# A nanobody against an archaeal MoaD family protein

The starting design was a 126-residue nanobody (VHH) with no reliably modelled position on its target, a MoaD family protein from Archaeoglobaceae. Every structure and binding effect here was computed rather than measured, and may be mistaken.

Target sequence: MIKVKFPSVFTQITKERKVEVENVKTVKELLDKLFERYPQLKERLIKDGEVTPFINIFVNGEDIRHLKGLDTELKDGDEVTFIPAISGG

Starting design: QVQLVESGGGLVQPGGSLRLSCAASGSNISYYPMGWYRQAPGKQRELVAHIPIWDPPKYADSVKGRFTISRDNAKNTVYLQMNSLKPEDTAVYYCNERREVPDPDGYGTPKRYNSWGQGTQVTVSS

Folding the sequences together gives this model.
């Protein structure tokens, strides 16, 4: 069971600030399931077939870009947070 | 530790077809953008085809309608089907995987890194 927290800008799409997702082993698998459940979320997160630089993804408070990116492993009880980026890099 | 091995190049007459393969190891190709580039003698390396993670493939204008990029995630292999080949397609073709690596200091933006294969020669000649 993975805990997912959305920023307020996604609430129109998800209708929830927090959801739980089962049976995912990586951030990539989590995103695949979230896009299946919320197709409009893909449009907000994906630019040119990749995660937009304007949204950061954190696992237990650490940016996945400092981990293994989409290949970052997820374990039961992990928390994944989407946070808007302050600078557009 | 990522290794990309291209195969399937060769000599072919104009109008012919070839299928290039790129076998990957050290990474799961479904997690990264993959692409094919080519370089002809005296020219810069150029993008031919790109397959993103969550979007349809994109192609250079010069190959649209003739080339198709695809991947087989079970075999961890990327393909380039090249049809209606022209002499202008003569080049060394390189497979590419783009990934991000962590900034070792932990404060900077992660750097993008390209992994390349050794290339496979395609020659289109009458």
């Amino acid at each position: 069971m993975i805990k997912v927290k959305f920023p307020s800008v996604f609430t129109q799409i998800t209708k929830e600030r927090k959801v739980e997702v089962e049976n995912v082993k990586t951030v990539k698998e989590l995103l695949d399931k979230l896009f299946e459940r919320y197709p409009q979320l893909k449009e907000r997160l994906i630019k040119d077939g990749e995660v937009t630089p304007f949204i950061n993804i954190f696992v237990n408070g650490e940016d996945i870009r400092h981990l293994k990116g989409l290949d970052t492993e997820l374990k039961d009880g992990d928390e994944v947070t989407f946070i808007p980026a302050i600078s557009g890099g | 530790q990522v290794q990309l091995v291209e195969s399937g190049g060769g000599l072919v007459q104009p109008g012919g077809s070839l299928r290039l393969s790129c076998a990957a190891s050290g990474s799961n190709i479904s997690y990264y953008p993959m692409g094919w580039y080519r370089q002809a003698p005296g020219k810069q390396r150029e993008l031919v085809a790109h397959i993103p993670i969550w979007d349809p493939p994109k192609y250079a204008d010069s190959v649209k309608g003739r080339f198709t990029i695809s991947r087989d995630n079970a075999k961890n292999t990327v393909y380039l089907q090249m049809n209606s080949l022209k002499p202008e397609d003569t080049a060394v073709y390189y497979c590419n995987e783009r990934r991000e690596v962590p900034d070792p200091d932990g404060y900077g933006t992660p750097k993008r890194y390209n992994s390349w294969g050794q290339g496979t020669q395609v020659t289109v000649s009458s």

Residues are numbered sequentially along each chain, not by an antibody scheme. All substitutions were in the binder.

## 1. E100P + R112G

This CDR3 pair was predicted to destabilize the complex relative to the start. It replaced two charged side chains with rigid proline and flexible glycine. Neither design docked convincingly, so contacts could not explain the difference.

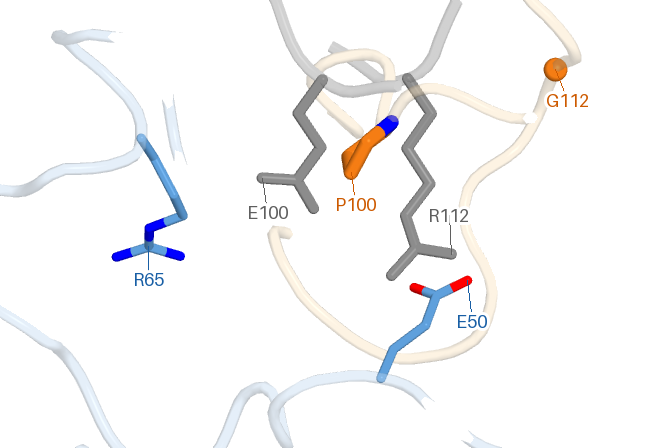
E100P + R112G near target Glu50 and Arg65, with old side chains gray, new ones orange and target residues blue. Here and below, any dashes link polar atoms that lie close in one sampled model; only those that persist from model to model count as bonds in the text.

## 2. D55Y + P110R

Predicted affinity was lower with D55Y + P110R. An aromatic ring replaced an acid in CDR2, and CDR3 gained a positive charge. The binder's placement remained uncertain, leaving the cause open and the start as the running best.

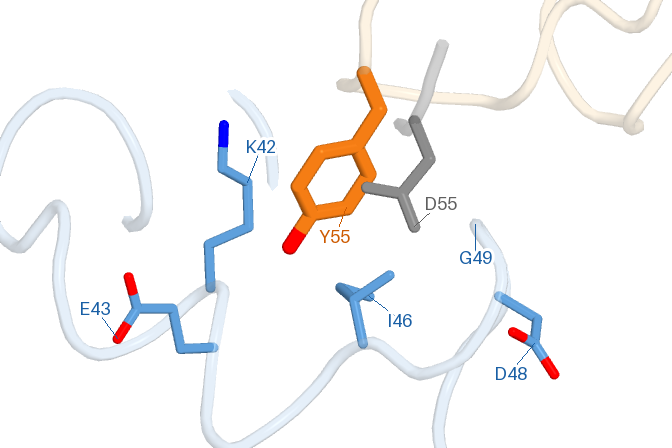
D55Y with target Lys42, Ile46, Asp48 and Gly49.

## 3. S30D + D55S + V101I + D103G

Together, these substitutions were predicted to stabilize the complex, and they became the running best. The binder now had a defined position. Ser55 in CDR2 hydrogen-bonded to the backbone of target Gly49, and Asp30 in CDR1 grazed target Lys28. In CDR3, Ile101 and Gly103 made no lasting contact.

A small, neutral serine may suit the vicinity of target Asp48 better than another acid, though no substitution was tested separately.

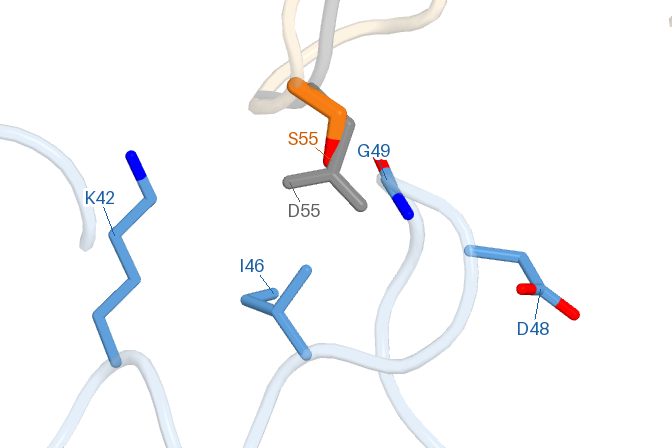
D55S with target Lys42, Ile46, Asp48 and Gly49.

## 4. Y31M

Y31M alone was predicted to be very harmful. Tyr31 in CDR1 had hydrogen-bonded to target Thr26 and rested against Thr26, Lys28, Leu70 and Asp71. With methionine, the binder lost its defined position. This partly polar patch may need a hydrogen-bonding group as well as packing, and methionine offers little but the latter.

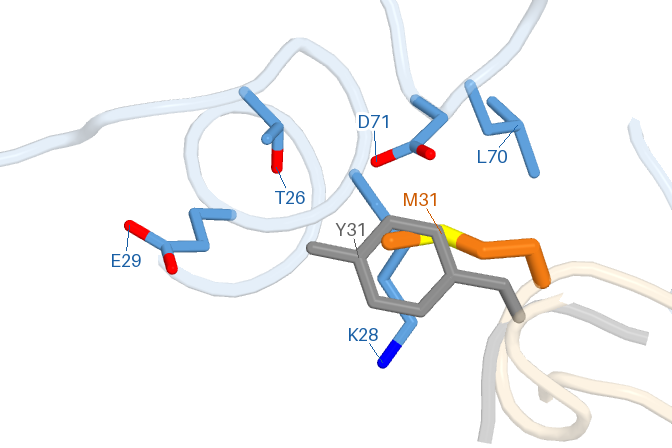
Y31M with target Thr26, Lys28, Leu70 and Asp71.

## 5. Y31Q + R98Q + G106K + Y107H

Predicted affinity was far lower for this design, which could not be placed reliably. Besides replacing Tyr31, it altered CDR3, where Arg98 had formed a salt bridge with target Glu50. The Gly106 backbone had hydrogen-bonded to target His66, which Tyr107 also brushed. Glutamine cannot supply the charge for a salt bridge, but that was only one possible cause.

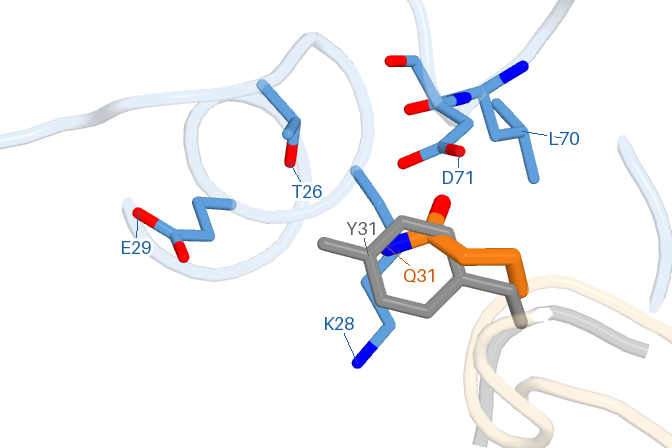
Y31Q with target Thr26, Lys28, Leu70 and Asp71.

## 6. W54F

W54F was predicted to destabilize the complex severely. Trp54 in CDR2 had nestled among target Lys28, Leu31, Phe35, Ile46, Gly49, Val51 and Leu70. Its side chain hydrogen-bonded to target Asp32, and its backbone to Lys42 and Gly49.

The phenylalanine design had no dependable docking position. An aromatic ring was evidently not enough, perhaps because this largely hydrophobic pocket favors both the bulk of the indole and its NH donor.

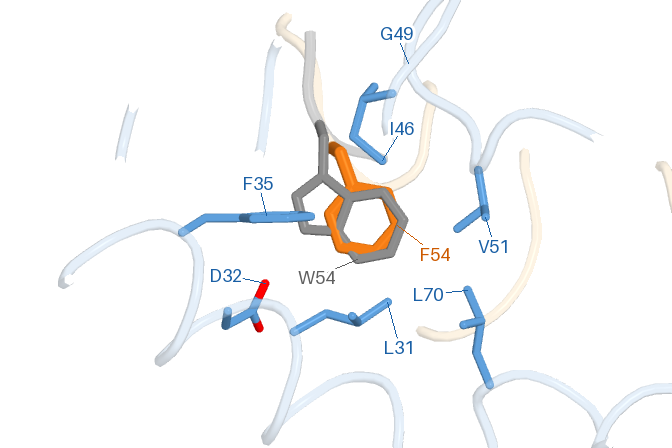
W54F with target Leu31, Asp32, Phe35, Ile46 and Val51.

## 7. W54I

Isoleucine at the same position also gave lower predicted affinity, with the binder's placement again unresolved. Although hydrophobic, it is smaller than tryptophan and cannot donate a side-chain hydrogen bond to target Asp32. The contacts did not show why it cost less than phenylalanine.

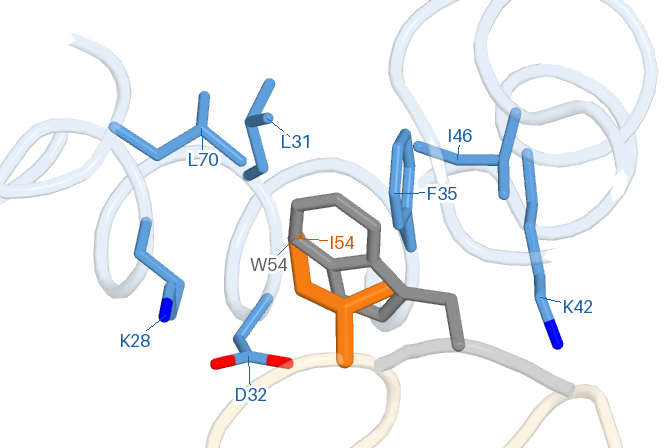
W54I with target Leu31, Asp32, Phe35, Ile46 and Leu70.

## 8. W54L + G106A

This pair was predicted to be strongly harmful, and no clear binding arrangement emerged. Leucine shared the likely shortcomings of the other Trp54 replacements. Alanine may also have restricted the CDR3 backbone where Gly106 had bonded to target His66, but the two effects could not be separated.

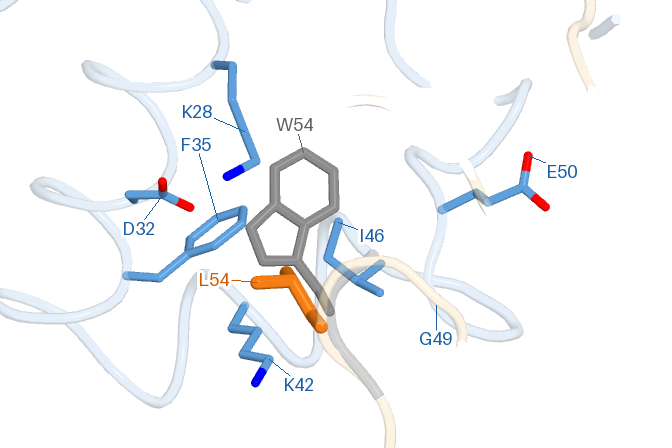
W54L, laid onto the earlier design's pose, with target Asp32, Phe35, Lys42 and Ile46.

## 9. Y32L + I53T + K58T + P110D

These substitutions, spread over all three CDRs, lowered predicted affinity sharply. Tyr32 had hydrogen-bonded to target Asp71, while Ile53 lay against target Lys28 and paired its backbone with Gly49. Lys58 had grazed target Asp48, and Pro110 had leaned on target Arg65.

The new design did not settle on the target. Leucine's lack of a polar group, or reduced hydrophobic packing at positions 53 and 110, could have contributed.

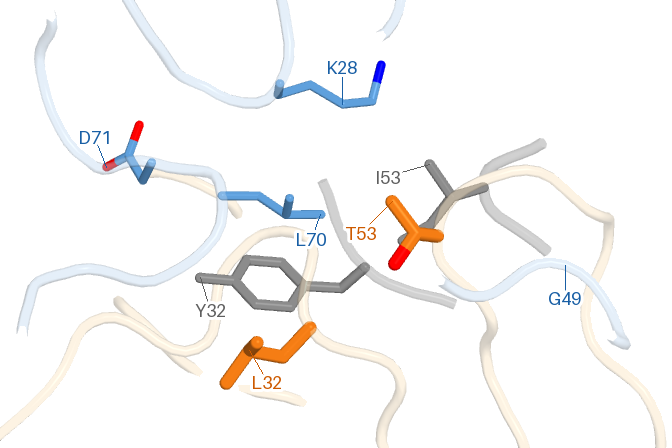
I53T + Y32L with target Lys28, Gly49, Leu70 and Asp71.

## 10. N28E + D30E + Y31W + P102A

A large destabilization was predicted for this combination, whose position on the target was uncertain. Binder Asn28 and Asp30 had only skimmed target Asp71 and Lys28, respectively, whereas Tyr31 was well engaged and Pro102 rested on target Arg65. Glu28 might have repelled target Asp71, or tryptophan might have crowded the Tyr31 site. Neither idea was tested alone.

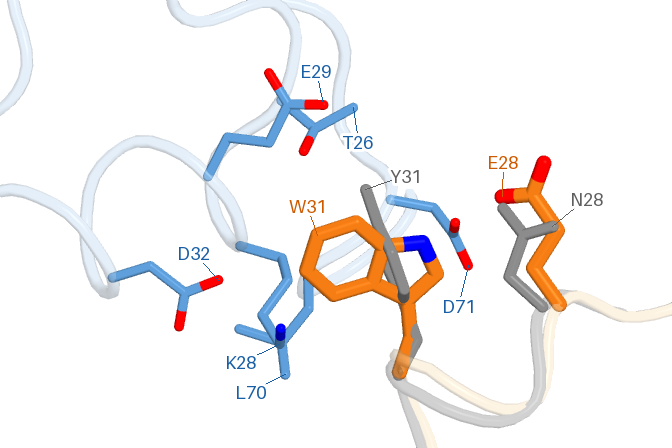
Y31W + N28E, laid onto the earlier design's pose, with target Thr26, Lys28, Leu70 and Asp71.

## 11. Y32H

Y32H was predicted to be helpful and joined the running best. Tyrosine and histidine at this CDR1 position both hydrogen-bonded to target Asp71, so the contacts did not explain the gain. The shorter imidazole may present its donor to the acid more comfortably.

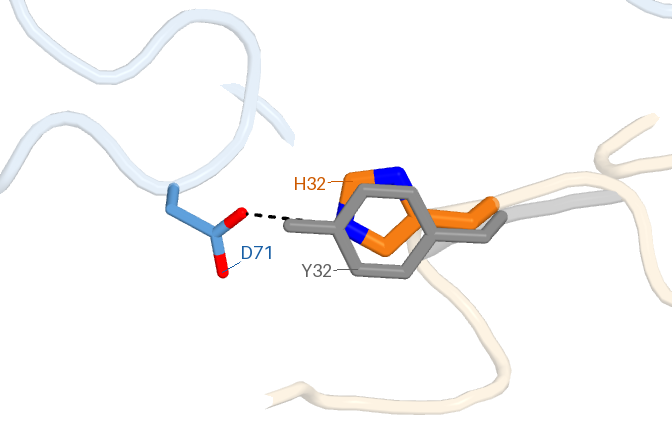
Y32H with target Asp71.

## 12. P52A + E100G

Predicted affinity was much higher with P52A + E100G, and both were carried forward. Ala52 in CDR2 sat against target Gly49, as proline had. In CDR3, Glu100 had placed a negative charge close to target Glu50, which Gly100 merely brushed. Next door, Ile101 now lay against target Arg65, Gly69 and Leu70.

The gain came despite the loss of the Arg98 salt bridge to target Glu50 and the hydrogen bonds from Trp54 to target Lys42 and from Ser55 to target Gly49. Relieved repulsion and a more pliable CDR3 are plausible reasons, although P52A may share the credit. Design 1 had also removed Glu100 without benefit, but used proline, removed Arg112 too, and began from an unsettled complex.

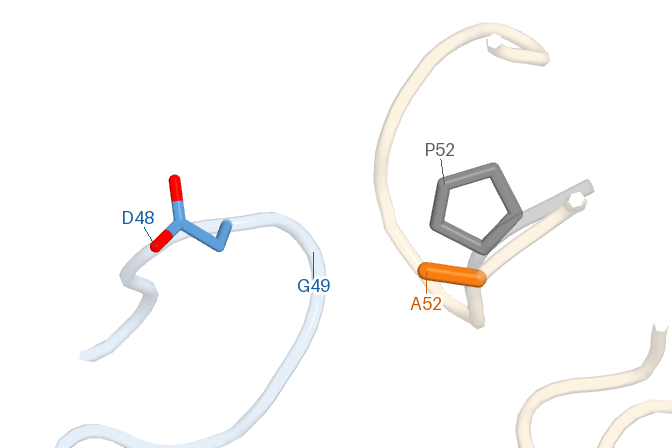
P52A with target Asp48 and Gly49.

## 13. H32Y + G100S + G108K + R112K

This design was predicted to destabilize the complex greatly. Tyr32 kept the hydrogen bond to target Asp71, and Ser100 still grazed target Glu50. Position 108 traded a faint contact with target His66 for one with Gly89. Lys112 made no stable contact, whereas Arg112 had formed a salt bridge with target Glu50.

Ile101 also lost target Gly69 and Leu70, and Pro102 lost Glu50. A new salt bridge from binder Arg99 to target Asp71 did not compensate. Weaker CDR3 contacts and the reversal of Y32H probably both contributed.

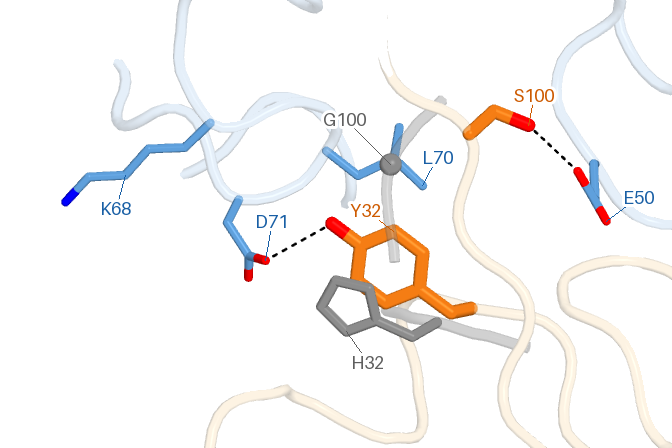
H32Y + G100S with target Glu50, Leu70 and Asp71.

## 14. I101V

I101V was predicted to be harmless but brought no clear gain, so isoleucine stayed. The shorter valine kept target Arg65 and Gly69 but no longer reached Leu70. Meanwhile, the binder's Gly108 backbone gained a hydrogen bond to target His66, which may have offset the lost packing.

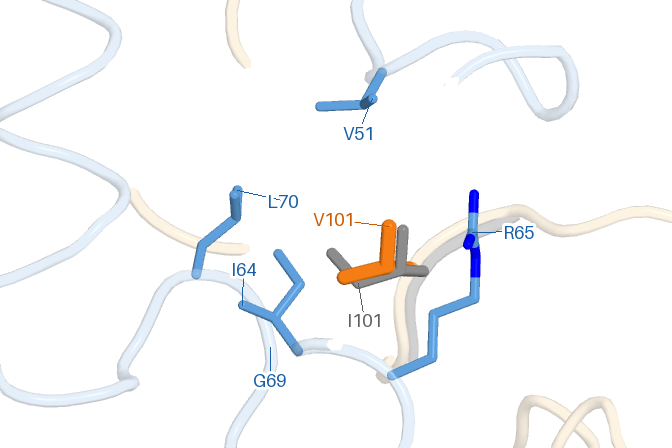
I101V with target Arg65, Gly69 and Leu70.

## 15. H32Y + S55D + I101V + G103D

Restoring these starting residues gave far lower predicted affinity, and the binder's placement became unreliable again. Ser55 had lightly touched target Asp48 and Gly49, and Gly103 had skimmed target Pro53 and Arg65.

Since I101V alone had changed little, the other substitutions were likelier causes. Tyr32 had already fared worse than histidine, Asp55 may have repelled target Asp48, and Asp103 may have restricted the loop.

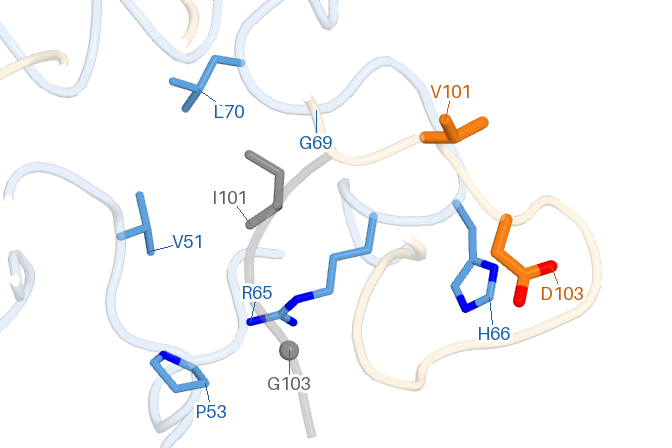
I101V + G103D, laid onto the earlier design's pose, with target Pro53, Arg65, Gly69 and Leu70.

## 16. Y31T

Y31T left predicted affinity about the same and was not kept. Threonine lost tyrosine's contact with target Thr26 but still lay against Lys28, Leu70 and Asp71, and it hydrogen-bonded to Asp71. Binder His32 lost its bond to that acid while Asn28 gained one, and Tyr107 came to rest on target Ser87.

An aromatic ring was therefore dispensable here. The hydroxyl shared by threonine and tyrosine may be what methionine lacked, although methionine was tried in an earlier background.

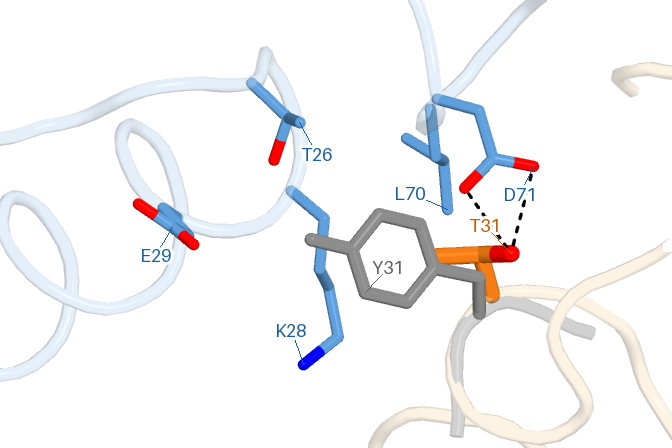
Y31T with target Thr26, Lys28, Leu70 and Asp71.

## What this target wants from a binder

Design 12 was the best overall, with a confidently modelled interface and much higher predicted affinity than the start. It carried S30D + Y32H + P52A + D55S + E100G + V101I + D103G.

Final sequence: QVQLVESGGGLVQPGGSLRLSCAASGSNIDYHPMGWYRQAPGKQRELVAHIAIWSPPKYADSVKGRFTISRDNAKNTVYLQMNSLKPEDTAVYYCNERRGIPGPDGYGTPKRYNSWGQGTQVTVSS

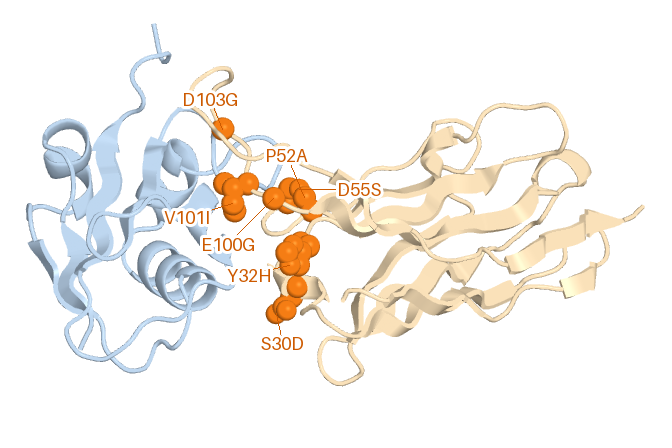
The final complex, with the target pale blue, the binder pale orange and side chains that differ from the start shown as orange spheres.

The predictions favored tryptophan at binder position 54, filling the pocket around target Leu31, Phe35, Ile46, Val51 and Leu70 and hydrogen-bonding to Asp32. The backbones of Ile53 and Trp54 paired with target Gly49. In CDR1, they favored a hydroxyl-bearing tyrosine or threonine at 31 and histidine at 32, beside target Asp71.

In CDR3, isoleucine or valine suited position 101, against target Arg65 and Gly69. Pro102, Tyr107 and Pro110 added packing around target Pro53, Ile86, Arg65 and His66, and Arg112 paired with Glu50. Small, neutral residues were favored at 52, 55, 100 and 103, though only in combined substitutions.

The predictions argued against smaller hydrophobic replacements for Trp54 and against methionine at 31. More tentatively, they disfavored giving up Arg112 or placing acids near target Asp48 and Glu50.